# Side-chain replacements in an antibody against a YncE family protein

A loop glycine, with no side chain to cover its backbone, lies beside a glutamine-rich strand at this site on a YncE family protein from Pseudomonadota. The binder is an antibody Fv. All structures and effects on binding here are computed, not measured.

Target sequence: MKLSKPSADSAKCEISALVAVGRAPYGAALSPDGKQLYSGNLADNTVSVIDVASLKVVATIAGFKQPRQAIVFTRDGKLAYVLNEDLSISKVDRSNQQIVQQLAAKS

Starting design: VH: QITLKESGPTLVKPTQTLTLTCTVSGFSLTSSAVNWIRQPPGKALEWLGVIFNGDSKNYNAAFMSRLTITKDNSKNQVVLTMNNMDPVDTATYYCARSDTGGNFLLFDYWGQGTLVTVSS VL: DIQMTQSPSSLSASVGDRVTITCKASQDIEESLAWYQQKPGKAPKLLIYDADTRATGVPDRFSGSGYGTDFTFTISSLQPEDIATYFCQQYLIVPATFGQGTKLEIK

Modelled complex:
Amino acid sequence: MKLSKPSADSAKCEISALVAVGRAPYGAALSPDGKQLYSGNLADNTVSVIDVASLKVVATIAGFKQPRQAIVFTRDGKLAYVLNEDLSISKVDRSNQQIVQQLAAKS
Amino acid sequence: QITLKESGPTLVKPTQTLTLTCTVSGFSLTSSAVNWIRQPPGKALEWLGVIFNGDSKNYNAAFMSRLTITKDNSKNQVVLTMNNMDPVDTATYYCARSDTGGNFLLFDYWGQGTLVTVSS
Amino acid sequence: DIQMTQSPSSLSASVGDRVTITCKASQDIEESLAWYQQKPGKAPKLLIYDADTRATGVPDRFSGSGYGTDFTFTISSLQPEDIATYFCQQYLIVPATFGQGTKLEIK
Repeated sequence: MKLSKPSADSAKCEISALVAVGRAPYGAALSPDGKQLYSGNLADNTVSVIDVASLKVVATIAGFKQPRQAIVFTRDGKLAYVLNEDLSISKVDRSNQQIVQQLAAKS
Repeated sequence: QITLKESGPTLVKPTQTLTLTCTVSGFSLTSSAVNWIRQPPGKALEWLGVIFNGDSKNYNAAFMSRLTITKDNSKNQVVLTMNNMDPVDTATYYCARSDTGGNFLLFDYWGQGTLVTVSS
Repeated sequence: DIQMTQSPSSLSASVGDRVTITCKASQDIEESLAWYQQKPGKAPKLLIYDADTRATGVPDRFSGSGYGTDFTFTISSLQPEDIATYFCQQYLIVPATFGQGTKLEIK
């Protein structure tokens, strides 16, 4: 996964780091406090948790069903919702970085 | 043929640490998840936790403080460690496989189980 | 945690009978319900998942139905080898939780 930092001129960006994540990563979502980045690894059925300050993967959450780039955090930052390829949604408790619910897709 | 087999001590004293090994065959620990589930005598099964095809885990919150699941992919072994055993932890302990691309709480193959008695 | 309640707790029936077992969840679990068979001294075997889908190799006399909180498991024509305990399991919310089982005997 490639990470970019905006320069002092916000019209210009350049790659400042490469972070190894899982296979077939799609985009990433930033936590509300800006401290962690979630990256869905579709082919591995995992989500990588990247610490923004260190630019390192600090956790890998498993149990997803081909997770995609659609990752949404609650405003209080306590939960994350991850969309899977089959349109099911995995709910993550961020205090322990574990899936706590699998919301089935509606057909 | 997919198999799972639990091994370890059958008797543990209160406060001791239980260590159980699940040896798997017919599938790779790099492609499937392995769960630990127990059944106290005459009671419903209880899910303890899972280790996925990587090193990621998901633990039942009720056991999280004293439970560790690890594995060695090259030895086809998954290890349960449970601290501070109590007589209420007497149960038959099972390991079970689940699919990492499907629902990880759906257990398609189980071991035969091993009875662990916790008593003085 | 979701509580799973089965009824009846035990059942005696004759070969050829239609057998019905019910399972109730304390919360809506959609179709995230599995049925297992556990013969004496043996490991549980998965029979039904997604409330109504037979696992591979399971005879078609075994069936399931339901959605939400109320689920039914049926053996259309009881065979001598069906002596076992049957139990349901929800897998929508972590931790997975199990019914207490229904012991089925042949009279």

H: and L: mark the binder's heavy and light chains, each numbered sequentially; target residues have no prefix. Initially, H:F52 and H:F104 rest against that glycine, G63, while CDR-H2 and CDR-L3 form hydrogen bonds along the strand from Q98 to Q102. Each round is compared with the baseline, the best design so far.

## Round 1: H:A33Y

What does tyrosine in place of alanine do in CDR-H1?

Prediction: The design ranks better and becomes the baseline. Alanine has no steady contact, whereas tyrosine brushes N45, G63 and F64, perhaps filling spare space. Nearby, Q98 gains a hydrogen bond from the H:K57 backbone and loses those from H:N58 and the H:Y59 backbone.

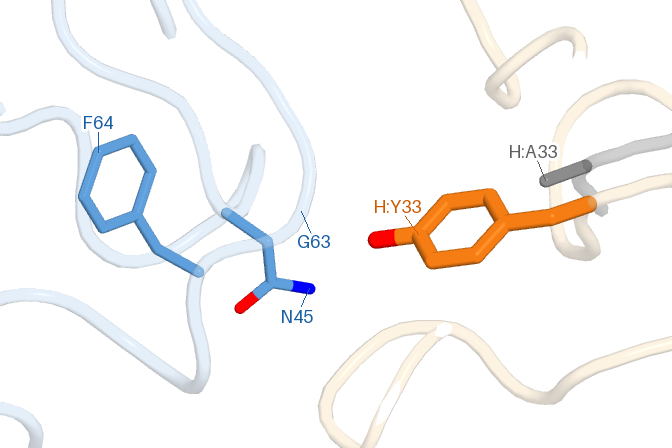
H:A33Y near N45, G63 and F64, with the old side chain gray, the new one orange and target residues blue. The close-ups each come from a single predicted structure, whose polar contacts are dashed; the text counts only contacts that most of the models share.

## Round 2: H:F52I

Can isoleucine stand in for phenylalanine in CDR-H2?

Prediction: It ranks far worse, so phenylalanine stays. The ring lies against A62 and G63, while the variant cannot be placed reliably. A flat face may suit the exposed glycine backbone better than a branched chain.

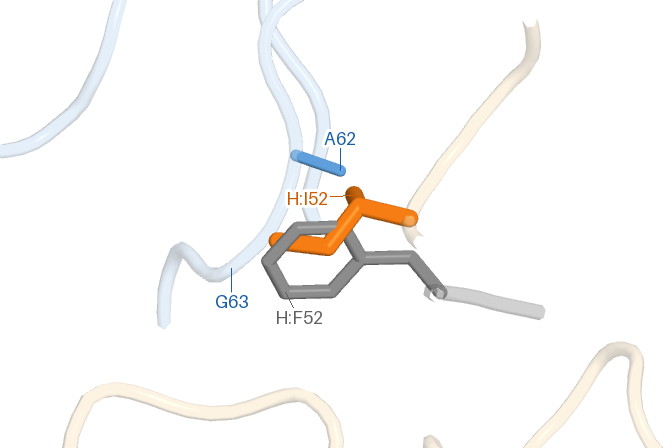
H:F52I overlaid on the baseline pose, with A62 and G63.

## Round 3: H:G102R

What happens when a CDR-H3 glycine becomes arginine?

Prediction: Predicted affinity is higher, and H:R102 is carried forward. Both residues only graze K65. Arginine and lysine are both positively charged, so this contact does not explain the gain.

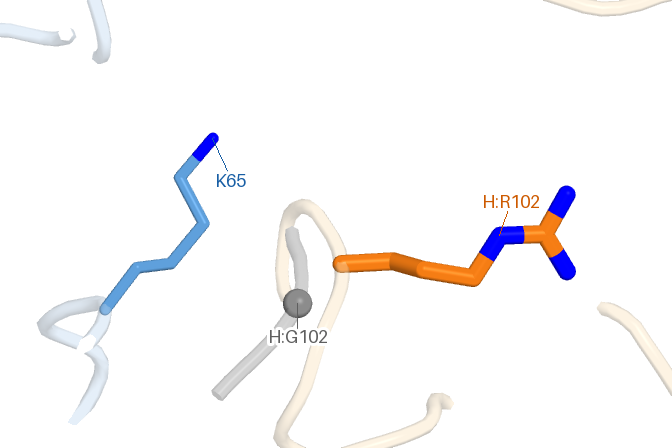
H:G102R beside K65.

## Round 4: L:E30D

Does shortening an acidic side chain in CDR-L1 matter?

Prediction: The ranking is essentially unchanged, and glutamate stays. It lightly touches L103 and A104, while aspartate brushes only L103. Such faint contacts probably contribute little in this baseline.

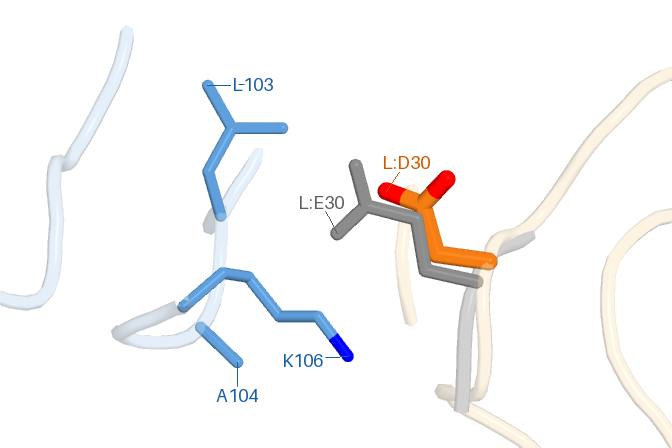
L:E30D with L103, A104 and K106.

## Round 5: H:F52V

How does valine fare in place of the CDR-H2 phenylalanine?

Prediction: The replacement is predicted to destabilize the complex greatly and is dropped. The binder takes a different pose, with valine against T60 and A62 instead of A62 and G63. Valine may be too small to cover the glycine as the ring does.

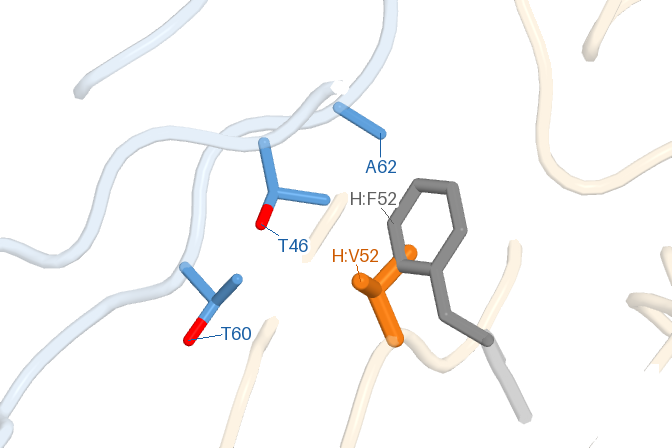
H:F52V with T46, T60 and A62, the old binder overlaid on the new pose.

## Round 6: L:I93Y

What does an aromatic ring change at this CDR-L3 position?

Prediction: Predicted affinity stays about level, and isoleucine remains. Either side chain rests against Q101, suggesting that this contact tolerates different shapes.

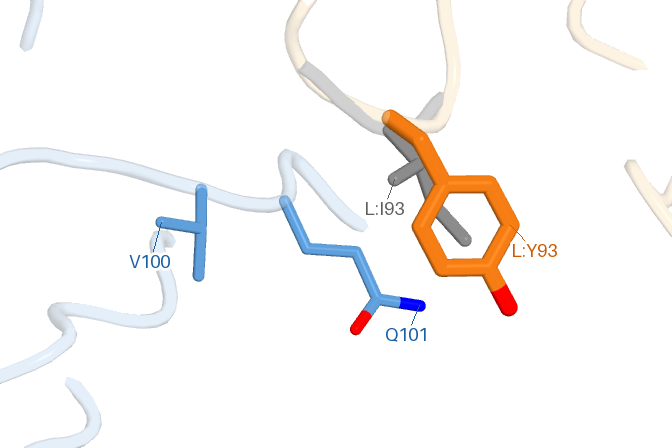
L:I93Y with V100 and Q101.

## Round 7: H:R102N

What if the CDR-H3 arginine becomes a shorter, neutral asparagine?

Prediction: The variant ranks worse, so arginine stays. Both barely reach K65. H:Y33 now settles against G63, but the H:K57 backbone loses its hydrogen bond to Q98, which may contribute to the decline.

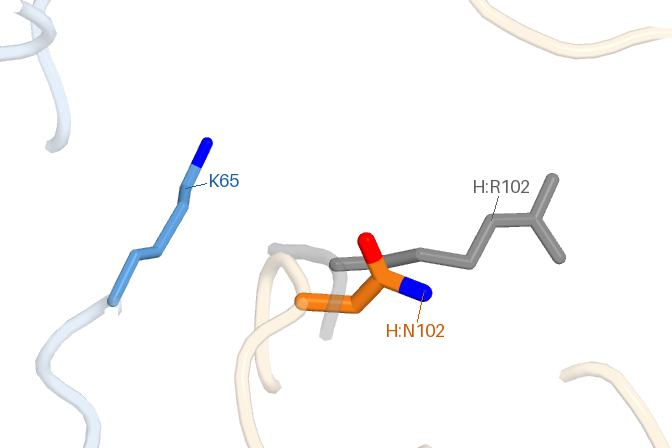
H:R102N beside K65.

## Round 8: H:F104L

Can leucine take the place of the CDR-H3 phenylalanine?

Prediction: Predicted affinity is far lower, and the baseline holds. Phenylalanine spans loop and strand, contacting G63, I99 and Q102; leucine yields no dependable pose. Hydrophobicity alone appears insufficient here.

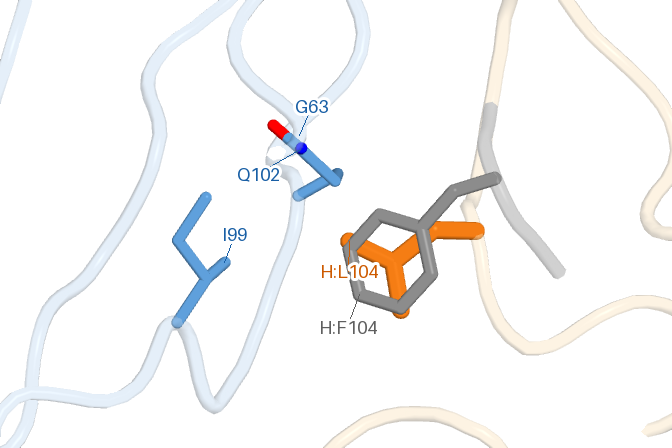
H:F104L with G63, I99 and Q102.

## Round 9: H:F104Y

What does adding a hydroxyl to that same ring do?

Prediction: Tyrosine ranks far worse and is not kept. Phenylalanine's fit against G63, I99 and Q102 gives way to an uncertain pose. The site may lack room, or a hydrogen-bond partner, for the hydroxyl.

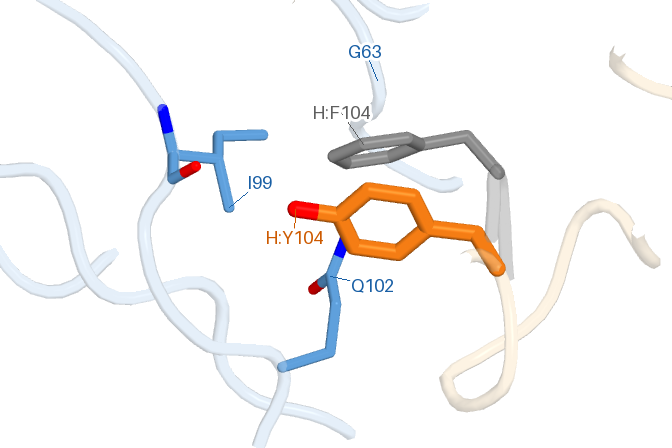
H:F104Y with G63, I99 and Q102.

## Round 10: H:R102Y

How does tyrosine compare with the CDR-H3 arginine?

Prediction: With tyrosine, predicted affinity is lower, so arginine remains. Like every residue tried here, both merely skim K65. Bulk alone seems not to be enough, but the contacts leave the preference unexplained.

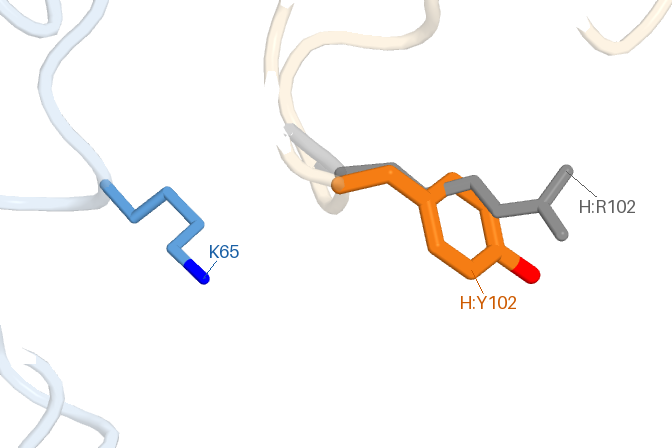
H:R102Y beside K65.

## Round 11: L:L92T

What follows when a CDR-L3 leucine becomes a small, polar threonine?

Prediction: Threonine is predicted to stabilize the complex and joins the baseline. It gives up leucine's packing against Q101 and L103, keeps the backbone-to-backbone hydrogen bond with Q102, and adds a side-chain bond to the Q102 backbone. L:E30 also gains a hydrogen bond to the A104 backbone. These bonds plausibly outweigh the lost packing.

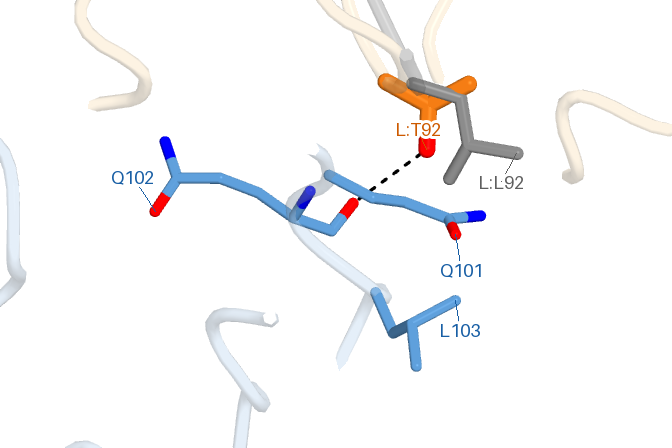
L:L92T with Q101, Q102 and L103.

## Round 12: H:N58L

Can leucine replace the similarly sized asparagine in CDR-H2?

Prediction: This design ranks far worse and is set aside. Asparagine lies against Q98 and hydrogen-bonds to the I99 backbone. Leucine's side chain cannot make that bond, which may be why no reliable pose emerges.

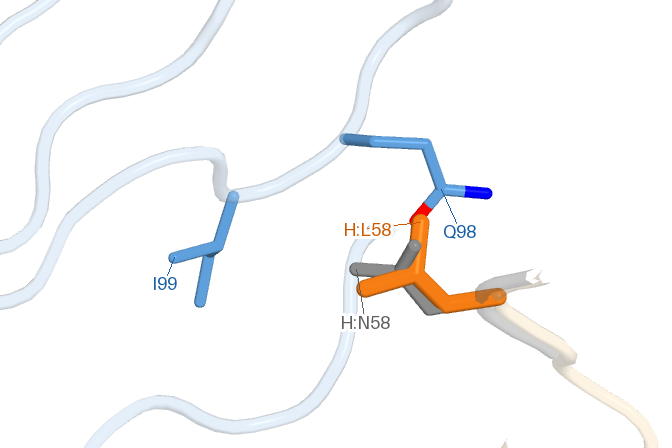
H:N58L overlaid on the baseline pose, with Q98 and I99.

## Round 13: H:F52L

How does leucine, which branches farther out than isoleucine, compare with the CDR-H2 ring?

Prediction: Predicted affinity is much lower, and phenylalanine stays. The ring covers A62 and G63, whereas leucine leaves the binder's placement unresolved. This again suggests a need for a broad, flat surface.

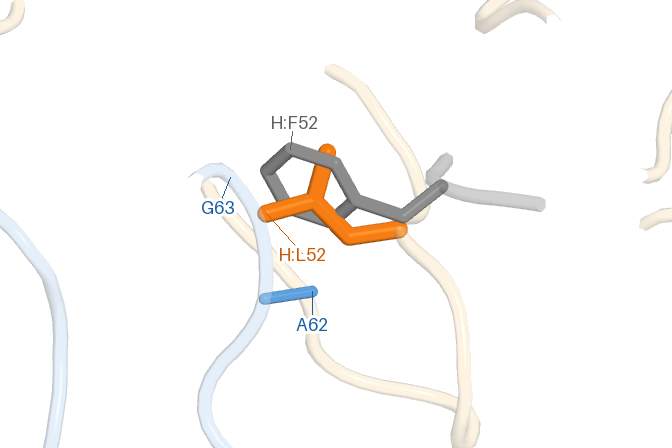
H:F52L overlaid on the baseline pose, with A62 and G63.

## Round 14: H:F52E

What does a negative charge do at the same position?

Prediction: Glutamate is predicted to destabilize the complex severely, leaving the baseline unchanged. No trustworthy pose is found. The ring's partners, A62 and G63, offer no positive charge, so burying a carboxylate there would probably be costly.

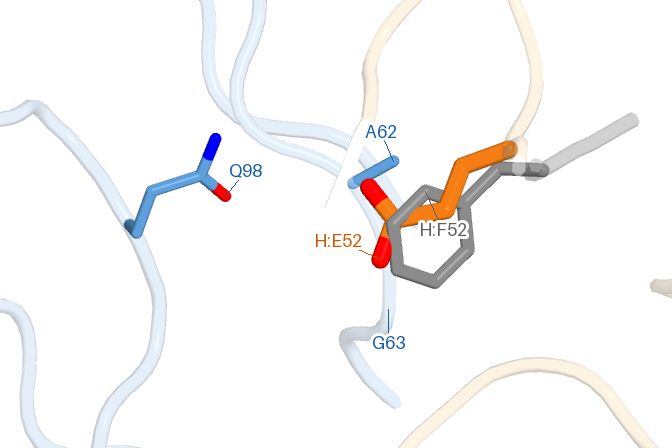
H:F52E overlaid on the baseline pose, with A62, G63 and Q98.

## Round 15: L:T92V

What if a methyl group replaces the CDR-L3 threonine's hydroxyl?

Prediction: Valine ranks worse, and threonine is retained. The backbone pairing with Q102 survives, but the side-chain hydrogen bond disappears. Because the two residues are nearly the same shape, the comparison points to the hydroxyl as the useful feature.

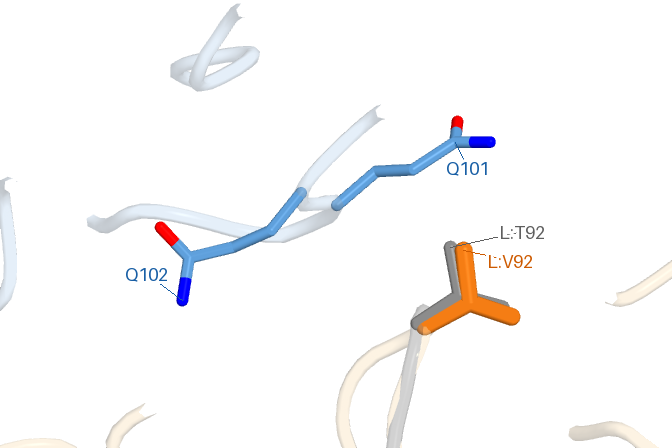
L:T92V with Q101 and Q102.

## Round 16: L:E30F

How does phenylalanine fare in place of the CDR-L1 glutamate?

Prediction: It ranks far worse, so glutamate stays. In this baseline, L:E30 hydrogen-bonds to the A104 backbone and forms a salt bridge with K106. Phenylalanine instead leans on L103, and the pose shifts. The H:K57 bond to Q98 and the L:T92 side-chain bond to Q102 are also lost. The new packing apparently cannot repay these polar losses.

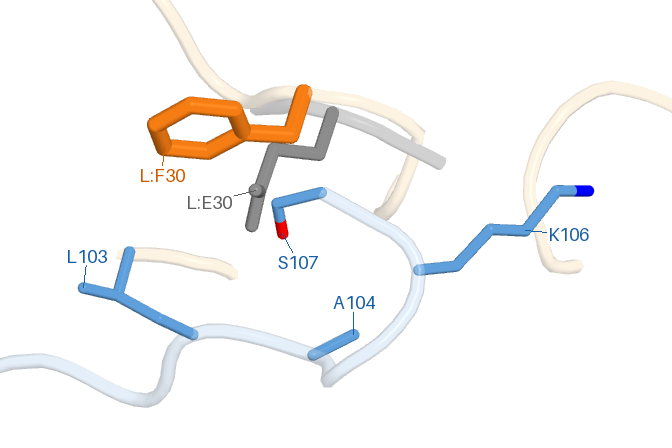
L:E30F with L103, A104, K106 and S107.

## The final design

The best design combines H:A33Y, H:G102R and L:L92T. It ranks far better than the start, and its interface is predicted with confidence.

Final design: VH: QITLKESGPTLVKPTQTLTLTCTVSGFSLTSSYVNWIRQPPGKALEWLGVIFNGDSKNYNAAFMSRLTITKDNSKNQVVLTMNNMDPVDTATYYCARSDTGRNFLLFDYWGQGTLVTVSS VL: DIQMTQSPSSLSASVGDRVTITCKASQDIEESLAWYQQKPGKAPKLLIYDADTRATGVPDRFSGSGYGTDFTFTISSLQPEDIATYFCQQYTIVPATFGQGTKLEIK

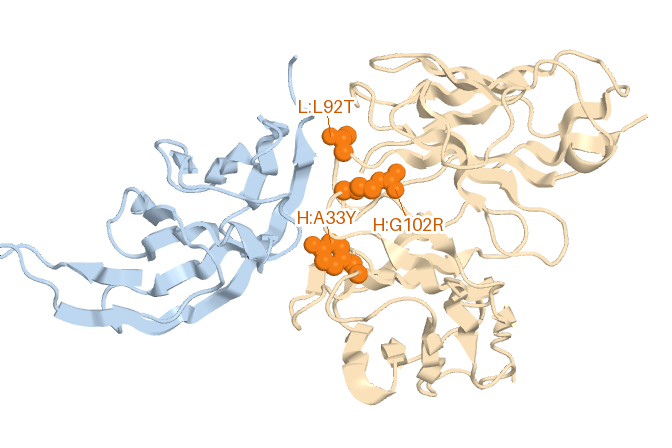
The final complex, with the target pale blue, the binder pale orange and side chains that differ from the start as orange spheres.

## What this target wants from a binder

Around G63, the predictions favor two phenylalanines, H:F52 and H:F104. Avoid aliphatic or acidic replacements at the first, and leucine or even tyrosine at the second. Nearby, H:Y33 is preferred to alanine.

Along the strand and the loop beyond it, they favor polar side chains that hydrogen-bond to the target's backbone: H:N58 to I99, L:T92 to Q102, and L:E30 to A104, with its salt bridge to K106. The hydrophobic alternatives tried at all three positions rank worse.

H:R102 is the preferred residue near K65, for reasons the contacts do not reveal, while L:I93 tolerates tyrosine. Hydrogen bonds from H:S56 to T60, H:N103 to Q102, and the backbones of H:K57 and L:V94 to Q98 and V100 complete the modelled interface, though replacements at those positions are untested.